The target is a translational machinery protein from Derxia.

Target sequence: MTTFHAVVWLDHAQAHVLHFDADAADATHLKLRGKHARHPQQSDVNAFFADVGNALEDASEVLVTGSSGAAADFAAWARGHRPVLEKKIVGVETLAQPTDNQLVAHARKAFVKLDRFNGTPTPS

Starting binder sequence: SRDEEIERIMAFLQARLPPDSLVVVTPSPDPGVANLSVDGAPPDVVRRLIAEAYADGVKLRFRNVPN

The predicted pose of the binder on its target:
């Protein structure tokens, strides 16, 4: 499935990546792994962020969401390590962990809102 | 910290809103303010709960924006 949009919800232990278009959505769930999972080191976090980045790289536009600070941390990591992906990030948001269905529904609304913000205003 | 303040208001609202409500926080150009949006709750209820969170000691200020 070729998709134009993806959304991720992450904290520093797990990520839910949803690719979607008008017709379908696919979910990938990722977890921070390694010998220090209870006390993760920066290298474990960087490897986890790389896994998330790999899951997102096929999308054309990406909404990054997460627990407080986590979305911003991933976006900052992408700026340093994945500049092509970073340019695709259209928003960075904090939200309590949603279900996959809530996340997709939110992302669909957010992309509509972002189109209004970045394009010609819709007449009211 | 700013992250702690954001988690505090999100927890405060989630505890007092319907369980299917979604609280969203986004950056604001003003570093003393964050944008806050709630899906699945009436705007009047959200405004009152934010004011209650301030009375409860939340220090970061939030602009309630439409989703």
């Amino acid at each position: 499935m070729t998709t134009f949009h993806a959304v991720v919800w992450l904290d520093h232990a797990q990520a839910h990546v949803l690719h979607f278009d008008a017709d379908a959505a696919d979910a990938t769930h990722l977890k921070l792994r390694g010998k220090h999972a209870r006390h993760p080191q920066q290298s474990d976090v960087n490897a986890f962020f790389a896994d998330v980045g790999n899951a997102l790289e096929d999308a054309s536009e990406v909404l990054v969401t997460g627990s407080s600070g986590a979305a911003a941390d991933f976006a900052a990591w992408a700026r340093g390590h994945r500049p092509v992906l970073e340019k695709k990030i259209v928003g960075v948001e904090t939200l309590a962990q949603p279900t996959d269905n809530q996340l997709v529904a939110h992302a669909r609304k957010a992309f509509v809102k972002l189109d209004r913000f970045n394009g010609t205003p819709t007449p009211s | 910290s700013r992250d702690e303040e954001i988690e505090r208001i999100m927890a405060f609202l989630q505890a007092r809103l319907p369980p299917d409500s979604l609280v969203v926080v986004t950056p604001s150009p003003d570093p003393g303010v964050a944008n806050l949006s709630v899906d699945g709750a009436p705007p009047d209820v959200v405004r009152r709960l934010i004011a209650e969170a301030y009375a409860d000691g939340v220090k970061l200020r939030f602009r309630n924006v439409p989703n």

Both the structures and the effects on binding described here are computed, not measured.

What does I6T + P27A do to the starting binder?

Prediction: Binding is about the same, so the parent, the best design so far, stays. In the binder's first helix, Thr6 rests against the target's Ser68 as Ile6 does. Ala27, in a loop, gives up proline's faint contact with target Val92, and binder Pro66 loses its backbone hydrogen bond to target Lys113. These losses appear to cost little.

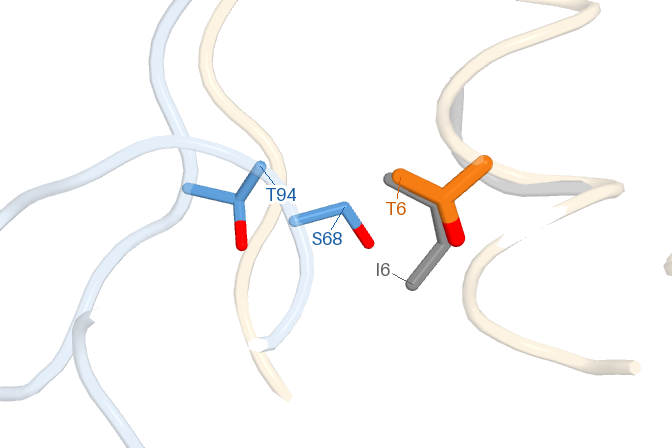
I6T beside target Ser68 and Thr94, with the old side chain gray, the new one orange and target residues blue. The close-ups each come from a single predicted structure, whose polar contacts are dashed; a bond that most other predictions lack is treated as absent in the text.

How does D3N + L22H fare?

Prediction: This variant binds far worse and is set aside. The parent's Asp3, in the first helix, hydrogen-bonds to target Ser68, while Leu22, in the first strand, lies against target Leu95 and His106. The variant has no reliable bound structure. A polar histidine may suit that hydrophobic contact poorly, but either substitution could be responsible.

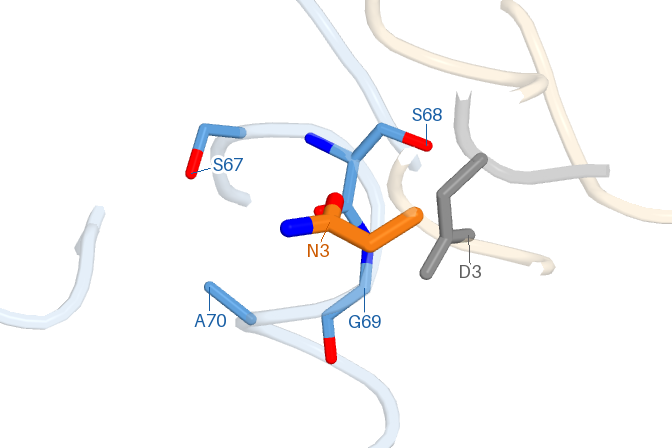
D3N, laid onto the parent's pose, near target Ser67, Ser68, Gly69 and Ala70.

What if two aromatic rings come in, with D39F + P66Y?

Prediction: Binding is worse, and the parent stays. Asp39, in the binder's second strand, forms a salt bridge with target Lys109, and the loop residue Pro66 bonds through its backbone to target Lys113. Phenylalanine cannot pair with a charge, which may explain the loss, though the variant's placement is uncertain.

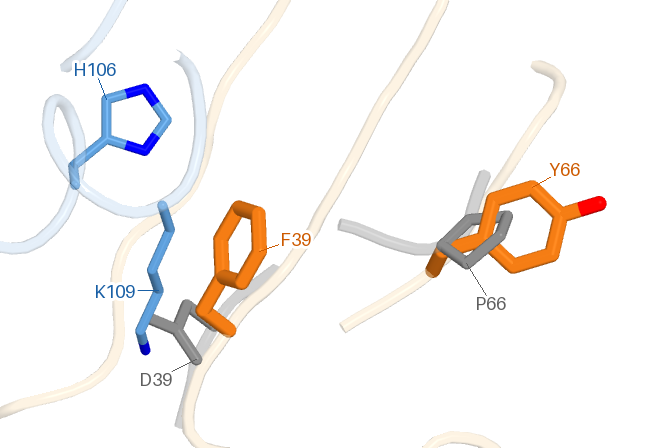
D39F + P66Y with target His106 and Lys109.

What follows from D3E + M10H, both in the first helix?

Prediction: The pair binds far worse and is dropped. Glu3 keeps the charge of Asp3 on a longer arm, while His10 replaces a methionine lying across target Thr94, Leu95 and Ala96. Putting a polar ring on that patch is a plausible cause, but no dependable complex emerges to test the idea.

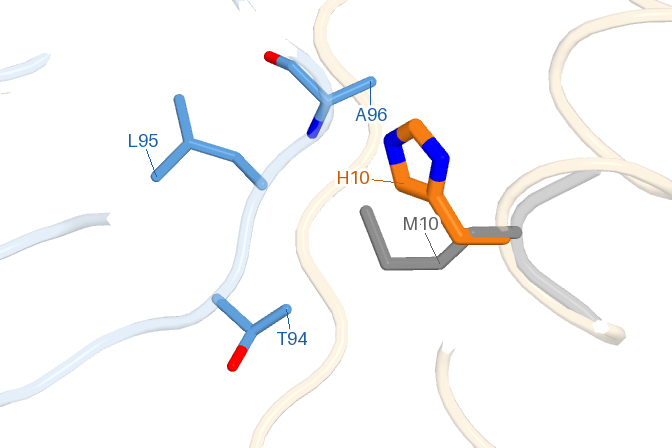
M10H, laid onto the parent's pose, near target Thr94, Leu95 and Ala96.

What does I6S do by itself?

Prediction: It binds worse, so Ile6 stays. Isoleucine sits against target Ser68, whereas the serine variant cannot be placed with confidence. Serine is small, polar and unbranched, and may offer too little nonpolar surface here.

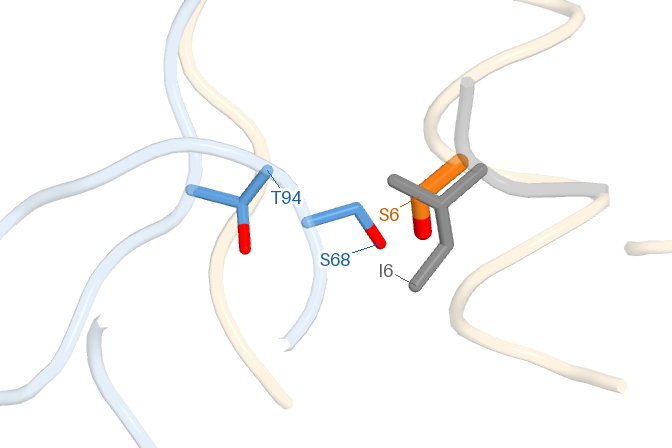
I6S beside target Ser68 and Thr94.

How about E7L + V65R?

Prediction: Worse binding leaves the parent in place. Binder Glu7, in the first helix, touches target Ser68 and hydrogen-bonds to its backbone, a bond that leucine's side chain cannot make. Val65, in a loop, has no lasting target contact. The lost bond is a likely explanation, although the variant's pose is unresolved and Arg65 could also matter.

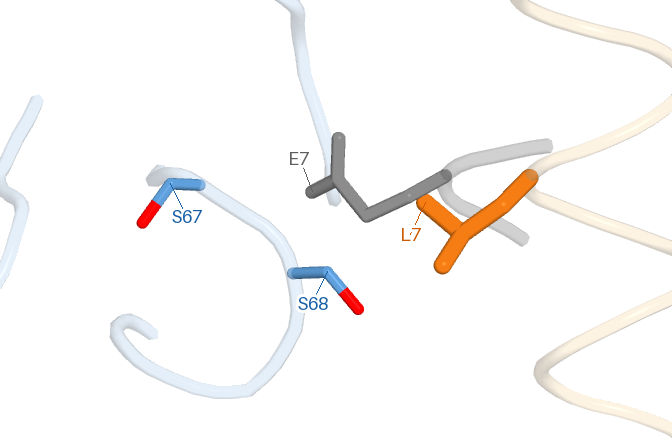
E7L near target Ser67 and Ser68.

What happens with D3Y + V23P?

Prediction: This variant binds better and becomes the parent. Tyr3 trades aspartate's hydrogen bond with target Ser68 for contact with target Gly69, whose lack of a side chain may let a ring lie close. Pro23, in the first strand, only skims the target, as valine does. Binder Ile6 now reaches target Thr94, while Pro66 loses its bond to target Lys113. Neither substitution can take the credit alone.

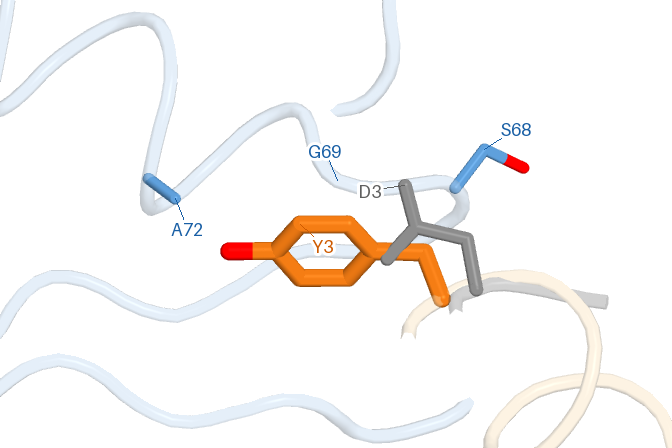
D3Y with target Ser68, Gly69 and Ala72.

Does L22I + P27A change anything?

Prediction: Binding is essentially unchanged, and the parent is kept. Ile22 loses leucine's hold on target Leu95 and His106, binder Val24 slips off His106, and Ala27 no longer brushes target Val92. The contacts do not explain why these losses are tolerated.

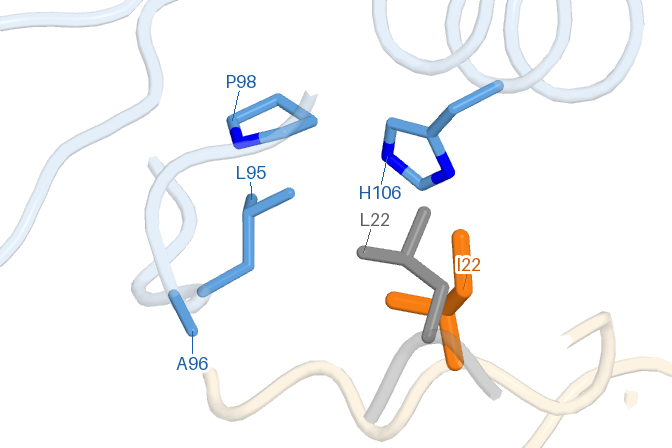
L22I near target Leu95, Ala96, Pro98 and His106.

What comes of changing two helix neighbors, with I6L + E7S?

Prediction: The variant binds worse and is not kept. Leucine reshapes the side chain that meets target Thr94, and serine may be too short to reproduce the bond from Glu7 to the target's Ser68 backbone. With no trustworthy pose, both explanations remain tentative.

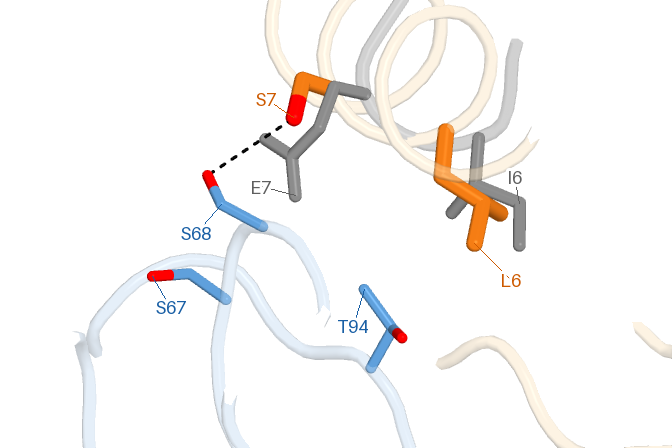
I6L + E7S with target Ser67, Ser68 and Thr94.

What does M10L do on its own?

Prediction: It binds far better, and Leu10 is carried forward. The parent's Met10 touches target Leu95 and Ala96, while Leu10 covers Thr94 and Leu95, both on the target's strand. Leucine is hydrophobic like methionine but branched and less flexible, so it probably fits this surface more snugly. That reading also fits the poor result for the variant carrying polar His10.

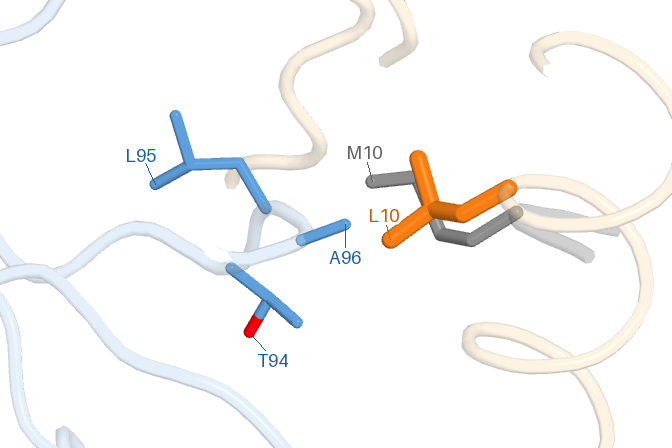
M10L against target Thr94, Leu95 and Ala96.

How does the first strand respond to L22M + V25Y?

Prediction: Binding is far worse, so both are discarded. Met22 keeps leucine's contacts and adds target Gln102. Tyr25 retains valine's backbone hydrogen bond with target Thr94 and also presses against that residue. However, binder Ile6 loses Thr94, and Val24 loses target Leu95 and His106. The added bulk may be displacing packing that matters more.

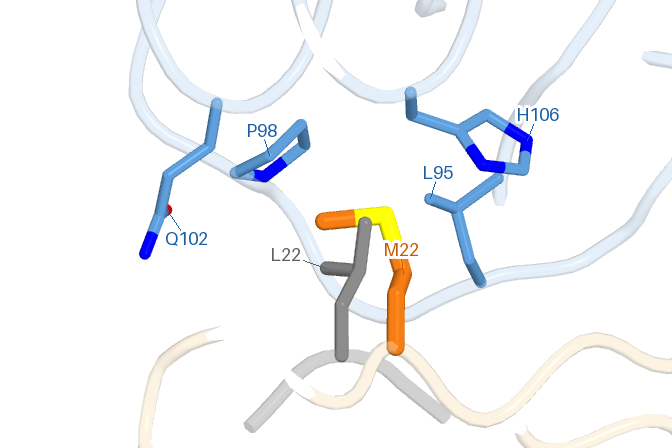
L22M with target Leu95, Pro98, Gln102 and His106.

And what about L22I + V24T, in the same strand?

Prediction: This pair binds worse, and the parent stands. Ile22 meets target Gln102 instead of Leu95 and His106. Thr24 keeps those two partners but loses valine's contact with target Glu93. Since L22I is tolerated in an earlier variant, suspicion falls on the polar hydroxyl of Thr24, though the parent has changed since then.

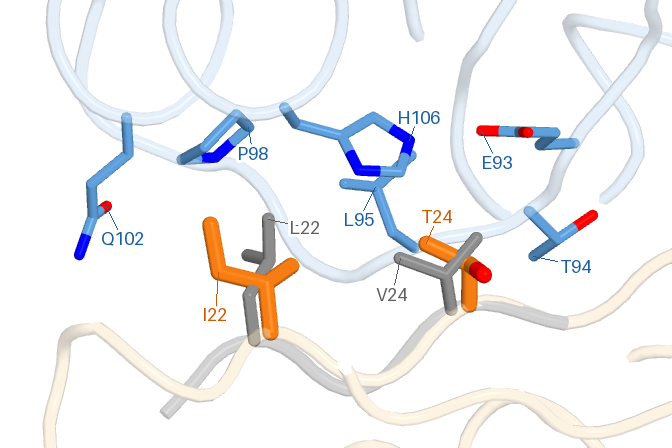
L22I + V24T with target Glu93, Thr94, Leu95, Pro98, Gln102 and His106.

What does I6T do alone, on this parent?

Prediction: It binds worse and is left out. Thr6 still touches target Thr94, and binder Glu7 gains contact with target Ser68, so the contacts show no obvious loss. Isoleucine's larger nonpolar surface may count for more here than in the starting binder, where it faces Ser68 and I6T + P27A is neutral.

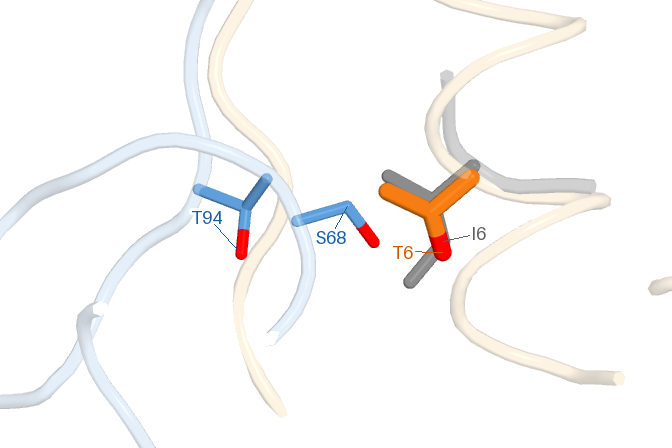
I6T near target Ser68 and Thr94.

What is the effect of D39Y?

Prediction: Binding is far worse, and Asp39 is retained. Tyr39 lies against target His106 and Lys109, but the salt bridge to Lys109 is gone. This single substitution suggests that ring packing is a poor exchange for a negative charge at this spot.

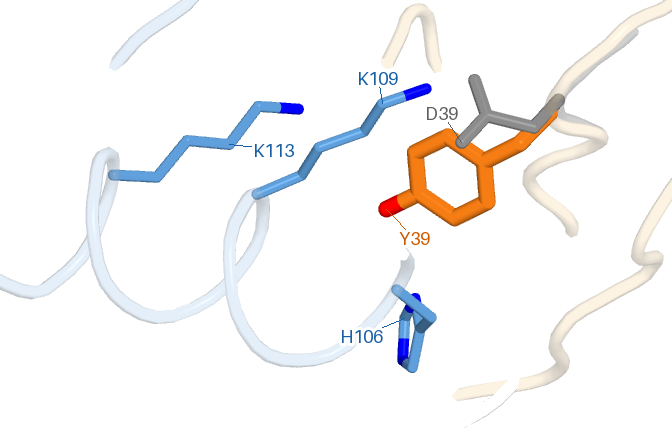
D39Y with target His106, Lys109 and Lys113.

How does D20Y + D39Q compare with the parent?

Prediction: It binds worse and is not adopted. In a binder loop, Tyr20 only grazes target Gln102, as aspartate does. Gln39 touches target Lys109 but has no charge for a salt bridge. Every replacement of Asp39 so far removes the charge and comes with worse predicted binding, which points to that position.

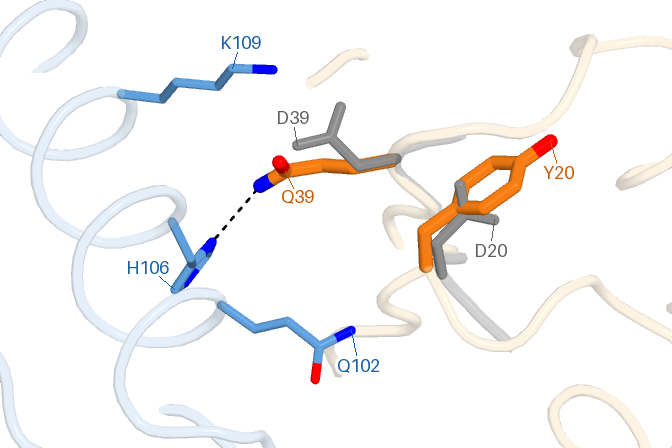
D20Y + D39Q near target Gln102, His106 and Lys109.

What about Q14K + N64L?

Prediction: The variant binds better and takes over as the parent. Lys14, in the first helix, loses glutamine's marginal contact with target Ala96. Position 64, in the third strand, makes no consistent target contact with either side chain. Binder Glu7 gains packing on target Ser68, but so does the unsuccessful I6T variant, so the contacts leave this improvement unexplained.

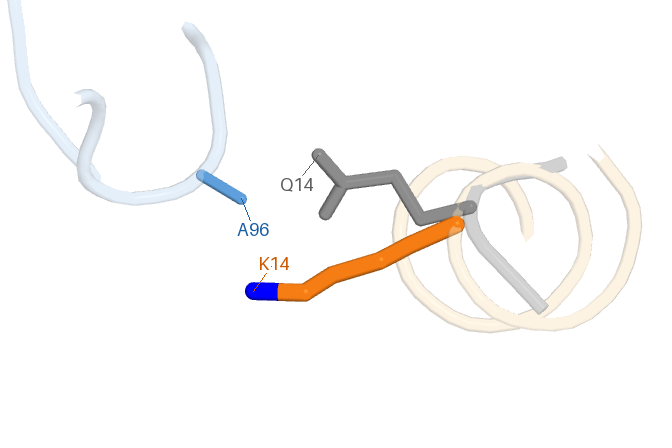
Q14K near target Ala96.

How does I6T fare with Lys14 and Leu64 in place?

Prediction: Once more it binds worse, so Ile6 remains. Both side chains touch target Thr94. The repeated result supports the inference that this contact favors a larger, fully nonpolar partner.

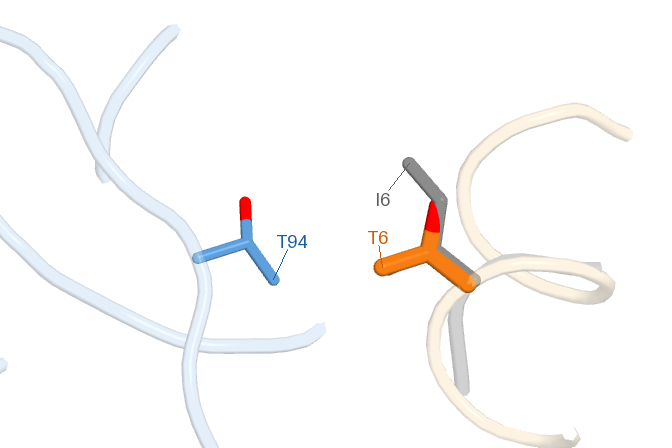
I6T beside target Thr94.

The best design overall carries D3Y + M10L + Q14K + V23P + N64L. It is predicted to bind far better than the starting binder, and its interface is modelled with confidence.

Final binder sequence: SRYEEIERILAFLKARLPPDSLPVVTPSPDPGVANLSVDGAPPDVVRRLIAEAYADGVKLRFRLVPN

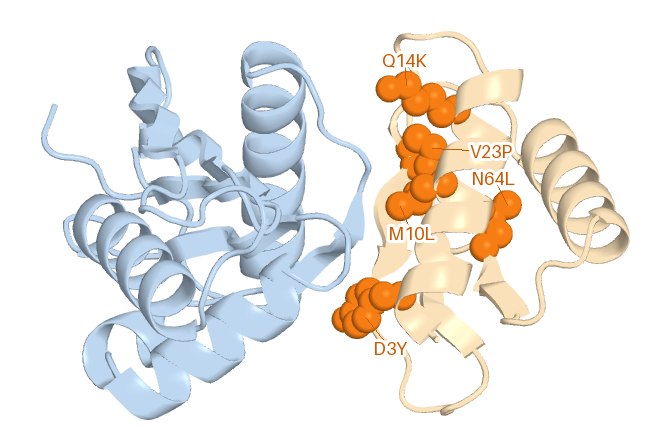
The final complex, with the target pale blue, the binder pale orange and side chains that differ from the start as orange spheres.

What, then, does this target want from a binder? The predictions favor compact hydrophobic side chains along its strand from Glu93 to Leu95. Binder Leu10, the clearest single gain, covers Thr94 and Leu95, and Ile6 also meets Thr94. Binder Leu22 and Val24 lie against target Leu95 and His106, Val24 and Thr26 touch Glu93, and Val25 pairs with Thr94 backbone to backbone.

Around this core, the predictions favor a negative charge at binder position 39, facing target Lys109. At the target's Ser68 and Gly69 loop, they support keeping Glu7 for its hydrogen bond and Tyr3 for packing, though neither is tested alone. Binder Pro66 bonds to target Lys113 in the final model, but that bond comes and goes and seems less important.

The computed results argue against neutral residues at binder position 39 and small polar ones at 6. Less firmly, because the substitutions come in pairs, they also discourage polar side chains at 10, 22 and 24 and extra bulk along the first strand, where added contacts can accompany worse predicted binding.